# An antibody Fv against a BclA C-terminal domain

The surface covered by the binder was mostly loops, rich in glycine, alanine and proline and carrying a phenylalanine, beside a patch of strands with both charged and nonpolar side chains. It belonged to a BclA C-terminal domain-containing protein from Lachnospiraceae. All structures and outcomes described here were computed, and none was measured.

Target sequence: MPLVFDRNGAVLGDAVVHGQNSPDITIRQPGTYYVSFHGAVTPGPGAAFPLSVRLFLTSQGTEVAGASAVHTFTAPGTTAGMSFSQILDVSSAPAVLQVNSEGGGFIYGEVNICVIKLY

Starting Fv: VH: EVQLVESGGGLVKPGGSLRLSCAASGFTISKNQMNWVRQAPGKGLEWVGRINPKWAETPTDYAAPVKGRFTISRDDSKNTLYLQMNSLKSEDTAVYYCTTPLYDYSRNELSEYWGQGTLVTVSS VL: QSVLTQPPSVSGAPGQRVTISCTGSSSNIGGGYSVYWYQQLPGTAPKLIIYGDDYRPSGVPDRFSASKSGPSASLAITGLQAEDEADYYCQSQDGSLDYARVFGTGTKVTVL

Here is the predicted structure of the unmutated complex.
């Protein structure tokens, strides 16, 4: 399930585009990119423990190696901070990035993703 | 369509062994928690154990009465869950169900799928 | 292994309200672990009718409802119908038993 990012912070240039309330971060130029993600994750209603969540970056629906995080909840009423970062080569544009989750029913706090063209 | 189909039940003598299978379709078994639940004839439901998603660090948990005798495993290439039962006792006589909770993000709700069960009878 | 206590049976006439209690302890329901409710018709697998204490999956009639207070939970069936005649189980997890799933003793609902 892709995470939705509801707004934009700083936007510089036009190599990376994101519309409000969208899971899609679109790379419009080939190049090398730095991607950093963090967010807060809380078990939703009906959580049964142990409950594991996996967050991972995809490019064009394919998982980006090393751009992932896993957490296991062992108690009700807990929240986990989760993060990952990666260098991503984009050889052809456009490329759509998403952050996806695996595991059941989570509530995501304000999530943040930074995508910066390096070259 | 999600389906779970148990097989491998039958009659076995005390002290014997049996392996149950749960063939899954419509979802990926290695990405989801799977459980075994049993029900002795005319009795209530009893949890047997679980196996966690492949990417999770905690592999399996068991109910106290079966710990050390039963082993849960899966074959990802066949999308099939197993319950290996050793040192069987008459108290293990039950219908065995496999079950999985799957979250439907489009409806924002939990669904729990159960197979039809397979009967294990432990009798001399 | 820990067990949640339910009455063995309850009964009501068509159209009436029945309730089923489910009593646990501080290590399970009282510890904040979710309560699930299952309906089981004879010869069939259990069907989830309530999860997360009071959430009803799609396809479950709204005459089924549930609540939780302290170490106890309750299922209510209003507008009782003949098709509601079944066995009902509550279920939670027990934090003192490595999150073992613990089921209630079961309640037979009879429609008079």
């Amino acid at each position: 399930m892709p995470l939705v990012f509801d707004r934009n912070g700083a936007v510089l240039g036009d190599a990376v585009v994101h519309g409000q309330n969208s899971p899609d971060i679109t790379i419009r130029q080939p190049g090398t990119y730095y991607v950093s993600f963090h967010g807060a994750v809380t078990p939703g209603p009906g959580a049964a423990f142990p409950l594991s969540v996996r967050l991972f970056l995809t490019s064009q629906g394919t998982e980006v190696a090393g751009a992932s995080a896993v957490h296991t909840f062992t108690a009700p009423g807990t929240t986990a901070g989760m993060s990952f970062s990666q260098i991503l080569d984009v050889s052809s544009a456009p490329a759509v990035l998403q952050v996806n989750s695996e595991g059941g029913g989570f509530i995501y706090g304000e999530v943040n993703i930074c995508v910066i063209k390096l070259y | 369509e999600v389906q779970l189909v148990e097989s491998g039940g039958g009659l076995v003598k005390p002290g014997g062994s049996l392996r149950l299978s749960c063939a899954a379709s419509g979802f990926t078994i290695s990405k989801n928690q799977m459980n075994w639940v049993r029900q002795a004839p005319g009795k209530g439901l009893e949890w047997v154990g679980r196996i966690n998603p492949k990417w999770a660090e905690t592999p399996t948990d068991y109910a106290a009465p079966v710990k050390g005798r039963f082993t849960i495993s899966r074959d990802d290439s066949k999308n099939t869950l197993y319950l290996q039962m050793n040192s069987l006792k008459s108290e293990d006589t039950a219908v065995y169900y496999c079950t999985t909770p799957l979250y439907d993000y489009s409806r924002n709700e939990l669904s729990e799928y159960w197979g039809q069960g397979t009967l294990v009878t432990v009798s001399s | 292994q820990s067990v949640l206590t339910q009455p063995p049976s309850v009964s009501g006439a068509p159209g009436q309200r029945v309730t089923i209690s489910c009593t646990g302890s501080s290590s399970n329901i009282g510890g904040g672990y979710s309560v699930y409710w299952y309906q089981q018709l004879p010869g069939t697998a259990p069907k989830l009718i309530i999860y997360g204490d009071d959430y009803r999956p799609s396809g479950v009639p709204d005459r089924f409802s549930a609540s939780k207070s302290g170490p106890s939970a309750s299922l209510a069936i209003t507008g009782l119908q003949a098709e509601d005649e079944a066995d009902y189980y509550c279920q939670s997890q027990d934090g003192s038993l490595d999150y073992a799933r613990v089921f209630g003793t079961g309640t037979k609902v009879t429609v008079l």

Binder residues carry the prefix H: for the heavy chain or L: for the light chain, and residues without a prefix belong to the target. Numbering runs sequentially along each chain and follows no antibody scheme.

In the starting model, the light chain lay over the target loops Pro45 to Pro50 and Thr74 to Pro76. The heavy chain met Pro50, the strand patch around Ser52 and Glu102, and the glycines that follow Glu102. Each variant was built on the running best, initially this starting design, and compared with it.

## The strand patch and the rim around Phe49

With H:Trp55 changed to Ser, the binder was predicted to match the running best. The tryptophan, in CDR-H2, had covered target Ser52, Val53, Arg54, Val70, Glu102 and Gly103 and hydrogen-bonded to Glu102. Serine made no lasting contact, and H:Lys31 also stopped packing against Glu102. The contacts did not explain why losing so much cost so little. The change was not kept.

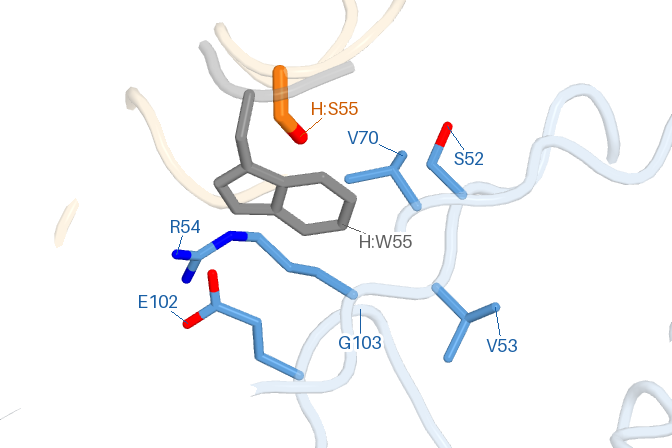
H:Trp55 (gray) to Ser (orange), with target residues including Ser52, Arg54, Val70 and Glu102 in blue. The close-ups each come from a single predicted structure, whose polar contacts are dashed; the description keeps to bonds found in a majority of the models.

Relative to the running best, changing L:Gly32 to Phe seemed to leave predicted complex formation unaffected. This CDR-L1 glycine had only grazed target Pro76, and the new ring rested against it. However, L:Tyr33 lost its own contact with Pro76, L:Tyr36 stopped packing against Gly46, and L:Tyr99 lost its hydrogen bond to the Thr74 backbone. Gain and losses may have cancelled, and glycine stayed.

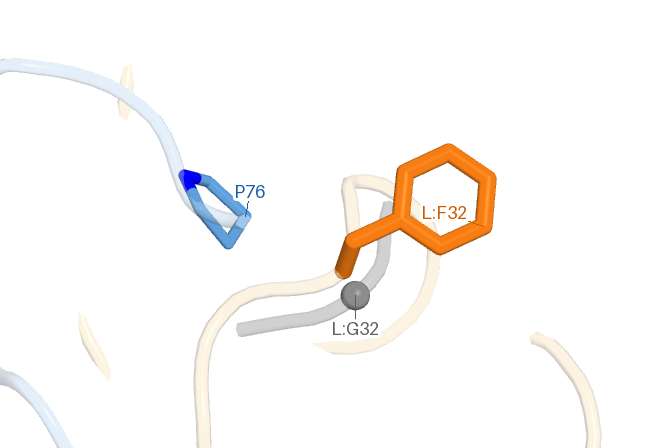
L:Gly32 to Phe, beside target Pro76.

Once L:Tyr99 was changed to Arg, modelled binding became neither tighter nor weaker. From CDR-L3, the tyrosine had touched target Phe49, Pro50 and Thr74 and hydrogen-bonded to the Thr74 backbone. Arginine kept only the Phe49 contact, which suggested that the hydrogen bond was dispensable. The starting design remained the running best.

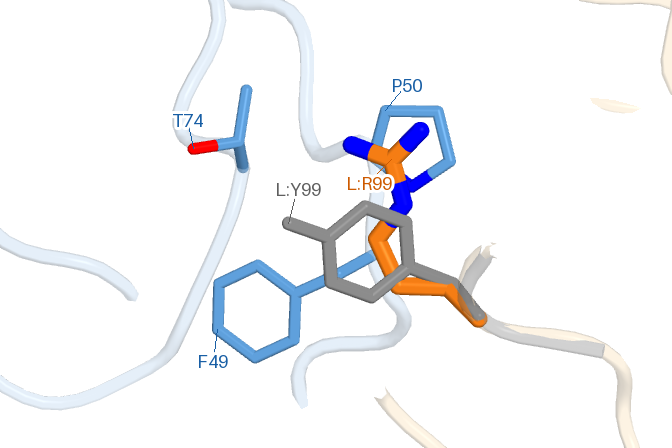
L:Tyr99 to Arg, with target Phe49, Pro50 and Thr74.

With H:Ala56 to Tyr, L:Gly52 to Gln and L:Tyr99 to Leu in place together, the binder was predicted to underperform the running best. The new CDR-H2 tyrosine reached target Leu51 and Ser52 and hydrogen-bonded to the Ser52 backbone, while the CDR-L2 glutamine settled against Gly46. Both replaced small residues that had hardly met the target. Leucine kept the packing of L:Tyr99, and L:Tyr33 took over hydrogen bonding to Thr74.

Elsewhere, H:Lys31 lost its packing and salt bridge with Glu102, and H:Trp55 left Val70. Added bulk may have disturbed the fit on the strands, although no single change could be blamed. All three were dropped.

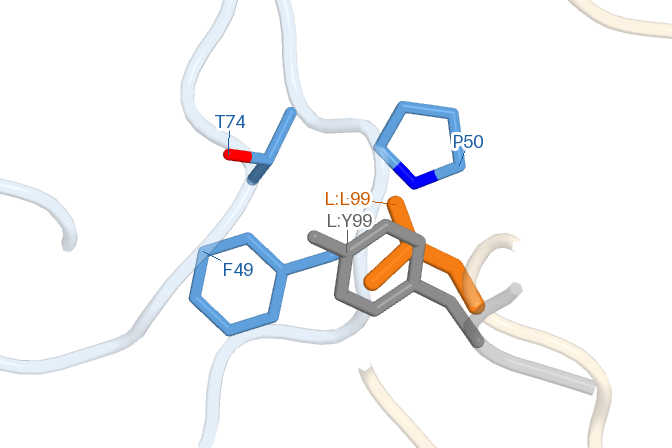
L:Tyr99 to Leu, with target Phe49, Pro50 and Thr74.

Relative to the running best, H:Trp55 to Phe was computed to favor complex formation. Phenylalanine still covered target Ser52, Val53, Arg54, Val70 and Glu102. It gave up Gly103 and the hydrogen bond to Glu102, and H:Lys31 no longer packed against that glutamate.

The gain therefore did not come with extra contacts at this position. One reading, which also fits the serine result, is that tryptophan paid for its contacts with an awkward fit, whereas the smaller ring covered the valines more comfortably. This variant became the running best.

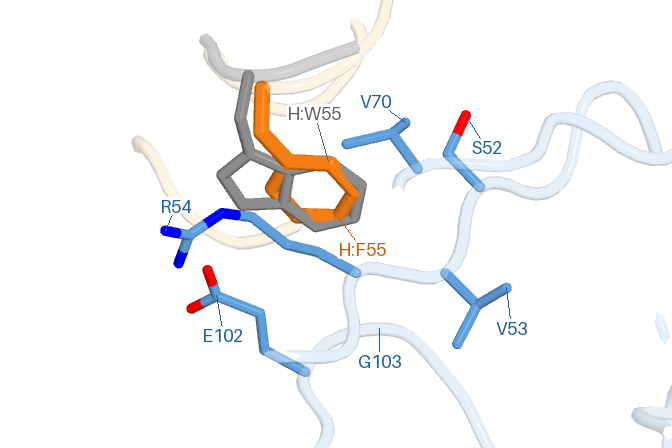
H:Trp55 to Phe, with target Ser52, Val53, Arg54, Val70, Glu102 and Gly103.

## Along the loop from Pro45 to Pro50

Once H:Leu110 to Tyr, L:Tyr55 to Lys and L:Gln93 to Phe were introduced, the design became a weaker binder in the prediction. In CDR-H3, tyrosine turned a glancing contact with target Gly46 into packing on Gly46 and Ala47, and it hydrogen-bonded to the Gly105 backbone. The CDR-L2 lysine kept the old contact with Pro45.

In CDR-L3, L:Gln93 had lain against Ala48 and Phe49 and hydrogen-bonded to the Phe49 backbone, whereas phenylalanine touched only Ala48. The bond to Thr74 also passed from L:Tyr99 to L:Tyr33. Depriving a backbone group of its polar partner was a plausible cost, but this variant did not isolate it. The changes were discarded.

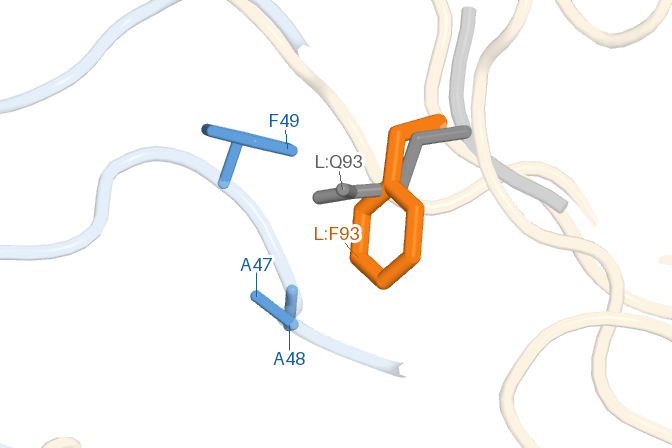
L:Gln93 to Phe, with target Ala47, Ala48 and Phe49.

With H:Arg50 to Leu, L:Tyr51 to Phe and L:Tyr55 to Trp in place, the modelled binder fell short of the running best. Both light-chain positions, the first in the framework, stayed against target Pro45. H:Arg50 in CDR-H2 had only brushed Phe49 and Pro50 in the running best, and leucine had no stable contact. These small differences did not account for the outcome, and the variant was set aside.

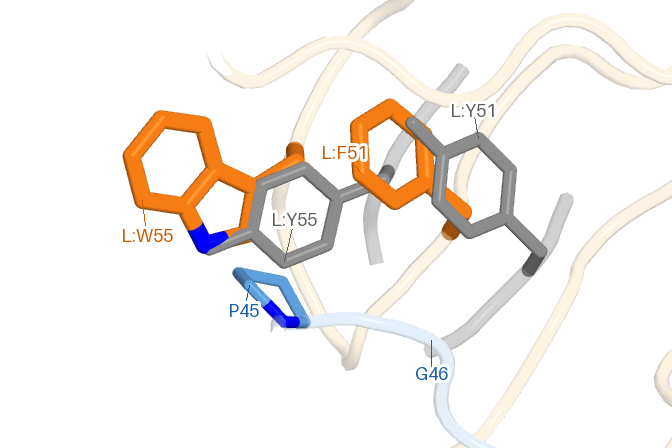
L:Tyr51 to Phe and L:Tyr55 to Trp, with target Pro45 and Gly46.

Relative to the running best, the combination of L:Tyr33 to Leu, L:Gln93 to Val and L:Tyr99 to Thr was predicted to disfavor complex formation strongly. All three original side chains had pressed against target Phe49. Now leucine touched Ala75 in place of Phe49 and Pro76, valine scarcely reached Phe49 and could not bond to its backbone, and threonine kept only its packing with Pro50 and Thr74.

L:Tyr36 also lost its hold on Gly46, and new contacts at Ala48 and Gly104 evidently did not compensate. Stripping the cover from Phe49 was a likely cause, though the share of each change was unknown. None was carried forward.

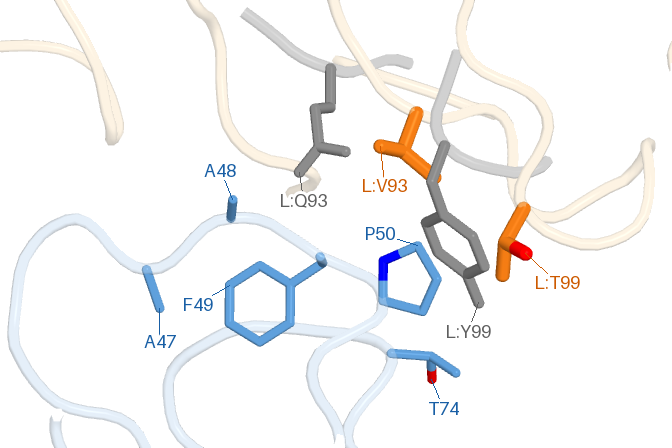
L:Tyr99 to Thr and L:Gln93 to Val, with target Ala48, Phe49, Pro50 and Thr74.

Once H:Pro101 to Leu, L:Tyr55 to Lys and L:Tyr99 to Leu were introduced, predicted binding became tighter. The CDR-H3 proline had made no steady contact, and its replacement just reached target Ala48. L:Lys55 stayed on Pro45, and L:Leu99 preserved the packing with Phe49, Pro50 and Thr74 without tyrosine's hydrogen bond.

Around them, H:Lys31 regained its packing with Glu102, H:Leu110 closed on Gly46, and L:Tyr36 traded packing on Gly46 for a hydrogen bond to the Ala47 backbone. H:Tyr105 lost contact with Gly105. The target loop may have been better seated overall. Both light-chain changes had appeared earlier in poorer variants, a reminder that a group's outcome says little about each member. All three entered the running best.

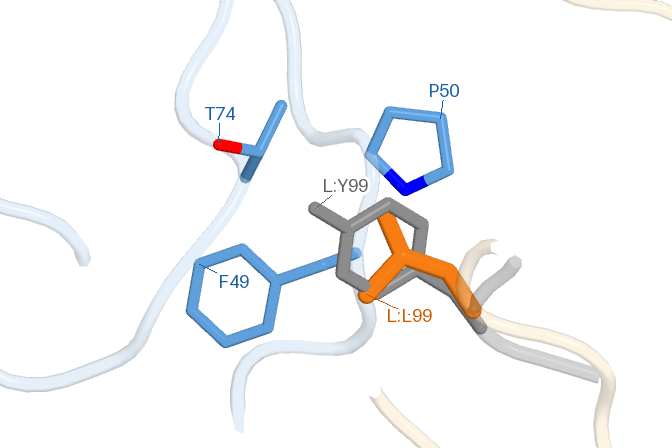
L:Tyr99 to Leu, shown against target Phe49, Pro50 and Thr74.

## The glycine loop and the backbone around Pro50

With H:Tyr103 changed to His, the binder appeared in the model to equal the running best. Either ring at this CDR-H3 position lay on target Gly104 and Gly105, whose lack of side chains leaves the backbone open to a flat partner. H:Phe55 gained contact with Gly103 and L:Tyr33 bonded to Thr74, while H:Lys31 lost its packing with Glu102. Tyrosine was retained.

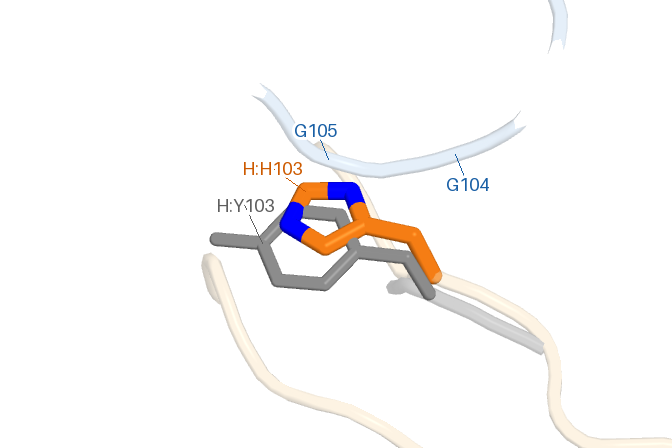
H:Tyr103 to His, with target Gly104 and Gly105.

Relative to the running best, L:Gln93 to Glu left computed complex formation about the same. Glutamate has nearly the shape of glutamine and can also accept a hydrogen bond, and it kept both the packing with target Ala48 and Phe49 and the bond to the Phe49 backbone. Phenylalanine and valine had lost that bond. Nearby, L:Tyr33 gained contacts with Thr74 and Ala75, and L:Tyr36 lost its bond to Ala47. Glutamine stayed.

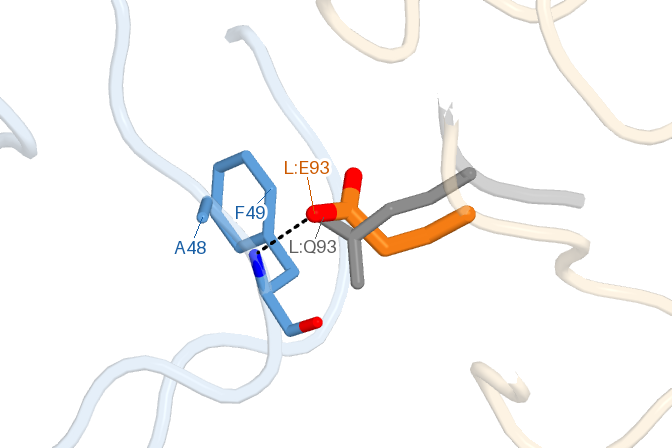
L:Gln93 to Glu, with target Ala48 and Phe49.

Once H:Gln33 was changed to Trp, the design was expected to bind neither more nor less tightly. Tryptophan preserved this CDR-H1 position's hydrogen bond to the backbone of target Pro50 and added packing against that proline. H:Phe55 reached Gly103 and H:Thr58 reached Thr72. Possibly offsetting these gains, H:Lys31 lost its salt bridge and packing with Glu102, and L:Tyr36 lost its bond to Ala47. The change was not adopted.

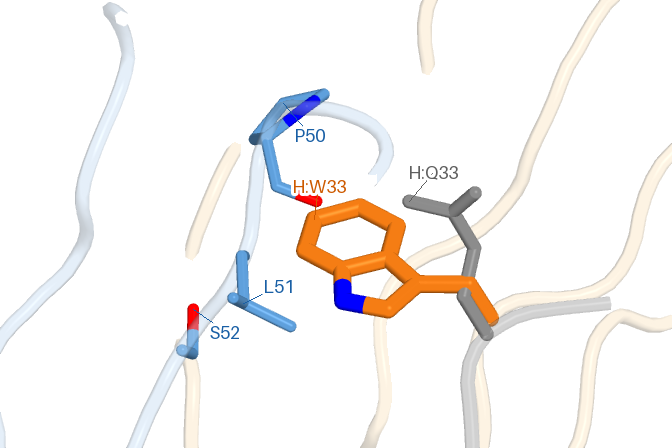
H:Gln33 to Trp, with target Pro50, Leu51 and Ser52.

With H:Arg50 to Ala, H:Tyr103 to Val and L:Leu99 to Lys in place, the binder was predicted to fall far below the running best. Arginine had rested on target Pro50, whereas alanine only skimmed Ala48. Valine held Gly105 but not Gly104, and lysine left Phe49 and Pro50 to lie on Thr74 and Ala75.

The whole binder shifted. H:Gln33 moved its hydrogen bond from Pro50 to Ala48, H:Lys31 exchanged its salt bridge for a backbone bond to Gly103, and H:Leu110 came off Gly46. Removing two supports of Pro50 at once may have unseated the interface, but the changes were not tested separately. The running best stood.

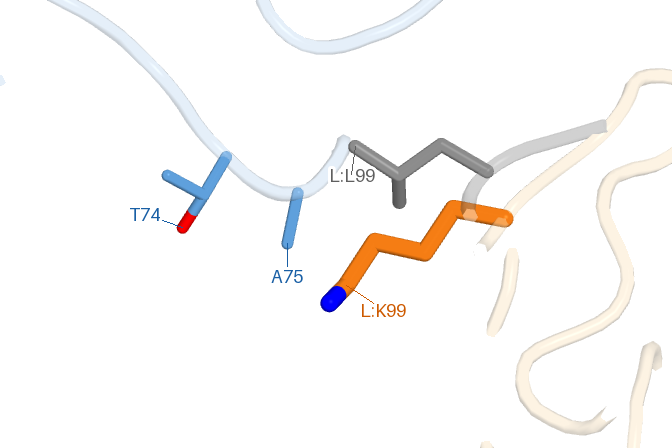
L:Leu99 to Lys, with target Thr74 and Ala75 and the old binder superimposed on the new pose.

## The edges at Pro45 and Pro76

Relative to the running best, L:Lys55 to Val had no clear effect on predicted complex formation. Lysine had leaned on target Pro45, and the shorter valine made no consistent contact, so that interaction probably contributed little. Lysine was kept.

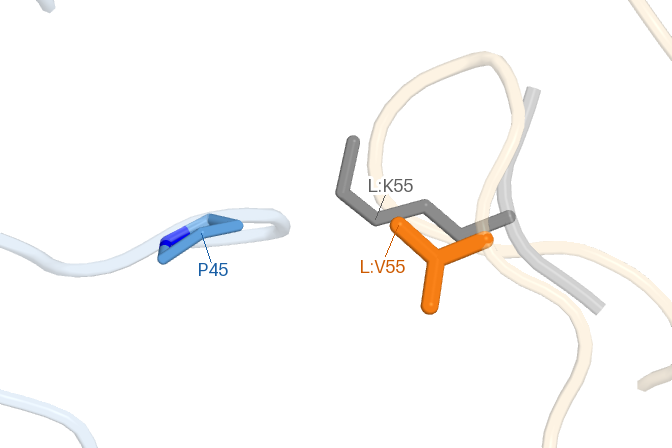
L:Lys55 to Val, with target Pro45.

Once L:Gly32 was changed to Ser, modelled affinity stayed about level. Serine, like glycine, only brushed target Pro76. Together with the earlier phenylalanine, this suggested a tolerant position at the rim, and glycine remained.

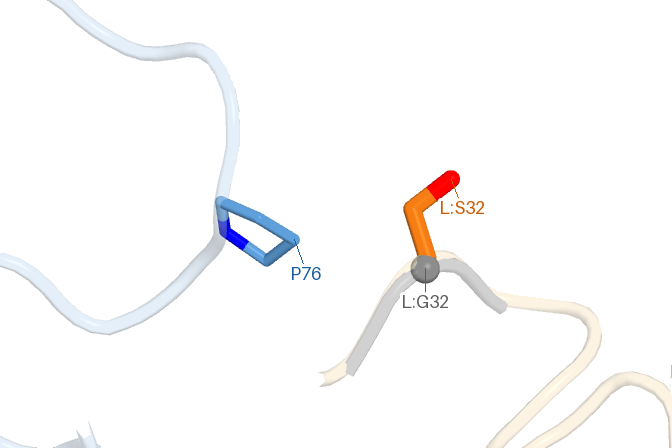
L:Gly32 to Ser, with target Pro76.

## The interface as a whole

The overall best design carried H:Trp55 to Phe, H:Pro101 to Leu, L:Tyr55 to Lys and L:Tyr99 to Leu. It was predicted to bind far better than the starting design, and its interface was modelled with confidence.

Final Fv: VH: EVQLVESGGGLVKPGGSLRLSCAASGFTISKNQMNWVRQAPGKGLEWVGRINPKFAETPTDYAAPVKGRFTISRDDSKNTLYLQMNSLKSEDTAVYYCTTLLYDYSRNELSEYWGQGTLVTVSS VL: QSVLTQPPSVSGAPGQRVTISCTGSSSNIGGGYSVYWYQQLPGTAPKLIIYGDDKRPSGVPDRFSASKSGPSASLAITGLQAEDEADYYCQSQDGSLDLARVFGTGTKVTVL

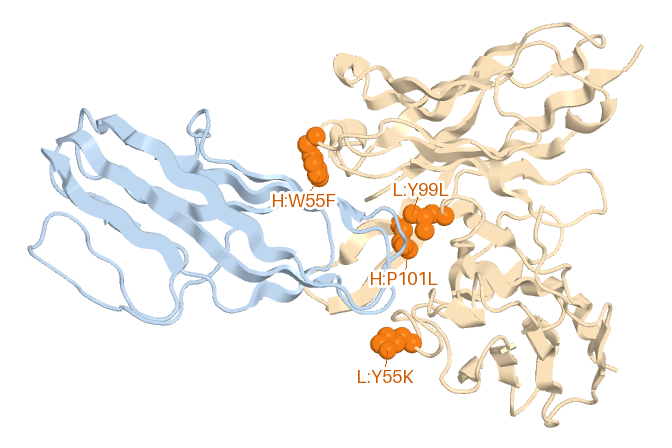
The final complex, with the target in pale blue, the binder in pale orange and the side chains that differ from the start as orange spheres.

The predictions favored a binder that covered target Phe49 and Pro50 while giving the loop's backbone polar partners. L:Tyr33, L:Leu99 and H:Arg50 supplied the cover, and L:Tyr36, L:Gln93 and H:Gln33 supplied the hydrogen bonds. Glutamate at L:93 or tryptophan at H:33 kept that position's bond and served about equally well.

On the strands, the predictions preferred phenylalanine at H:55, the only change that helped in isolation, near the salt bridge from H:Lys31 to Glu102. A flat ring at H:103, tyrosine or histidine, suited the glycine loop. Leucine at H:101 was supported only as part of a group, while L:32 and L:55 tolerated different side chains.

The combinations to avoid were those that removed several contacts with Phe49 or Pro50 together, which brought the largest predicted losses. Larger side chains that won new contacts while existing hydrogen bonds or the salt bridge were lost offered no predicted gain.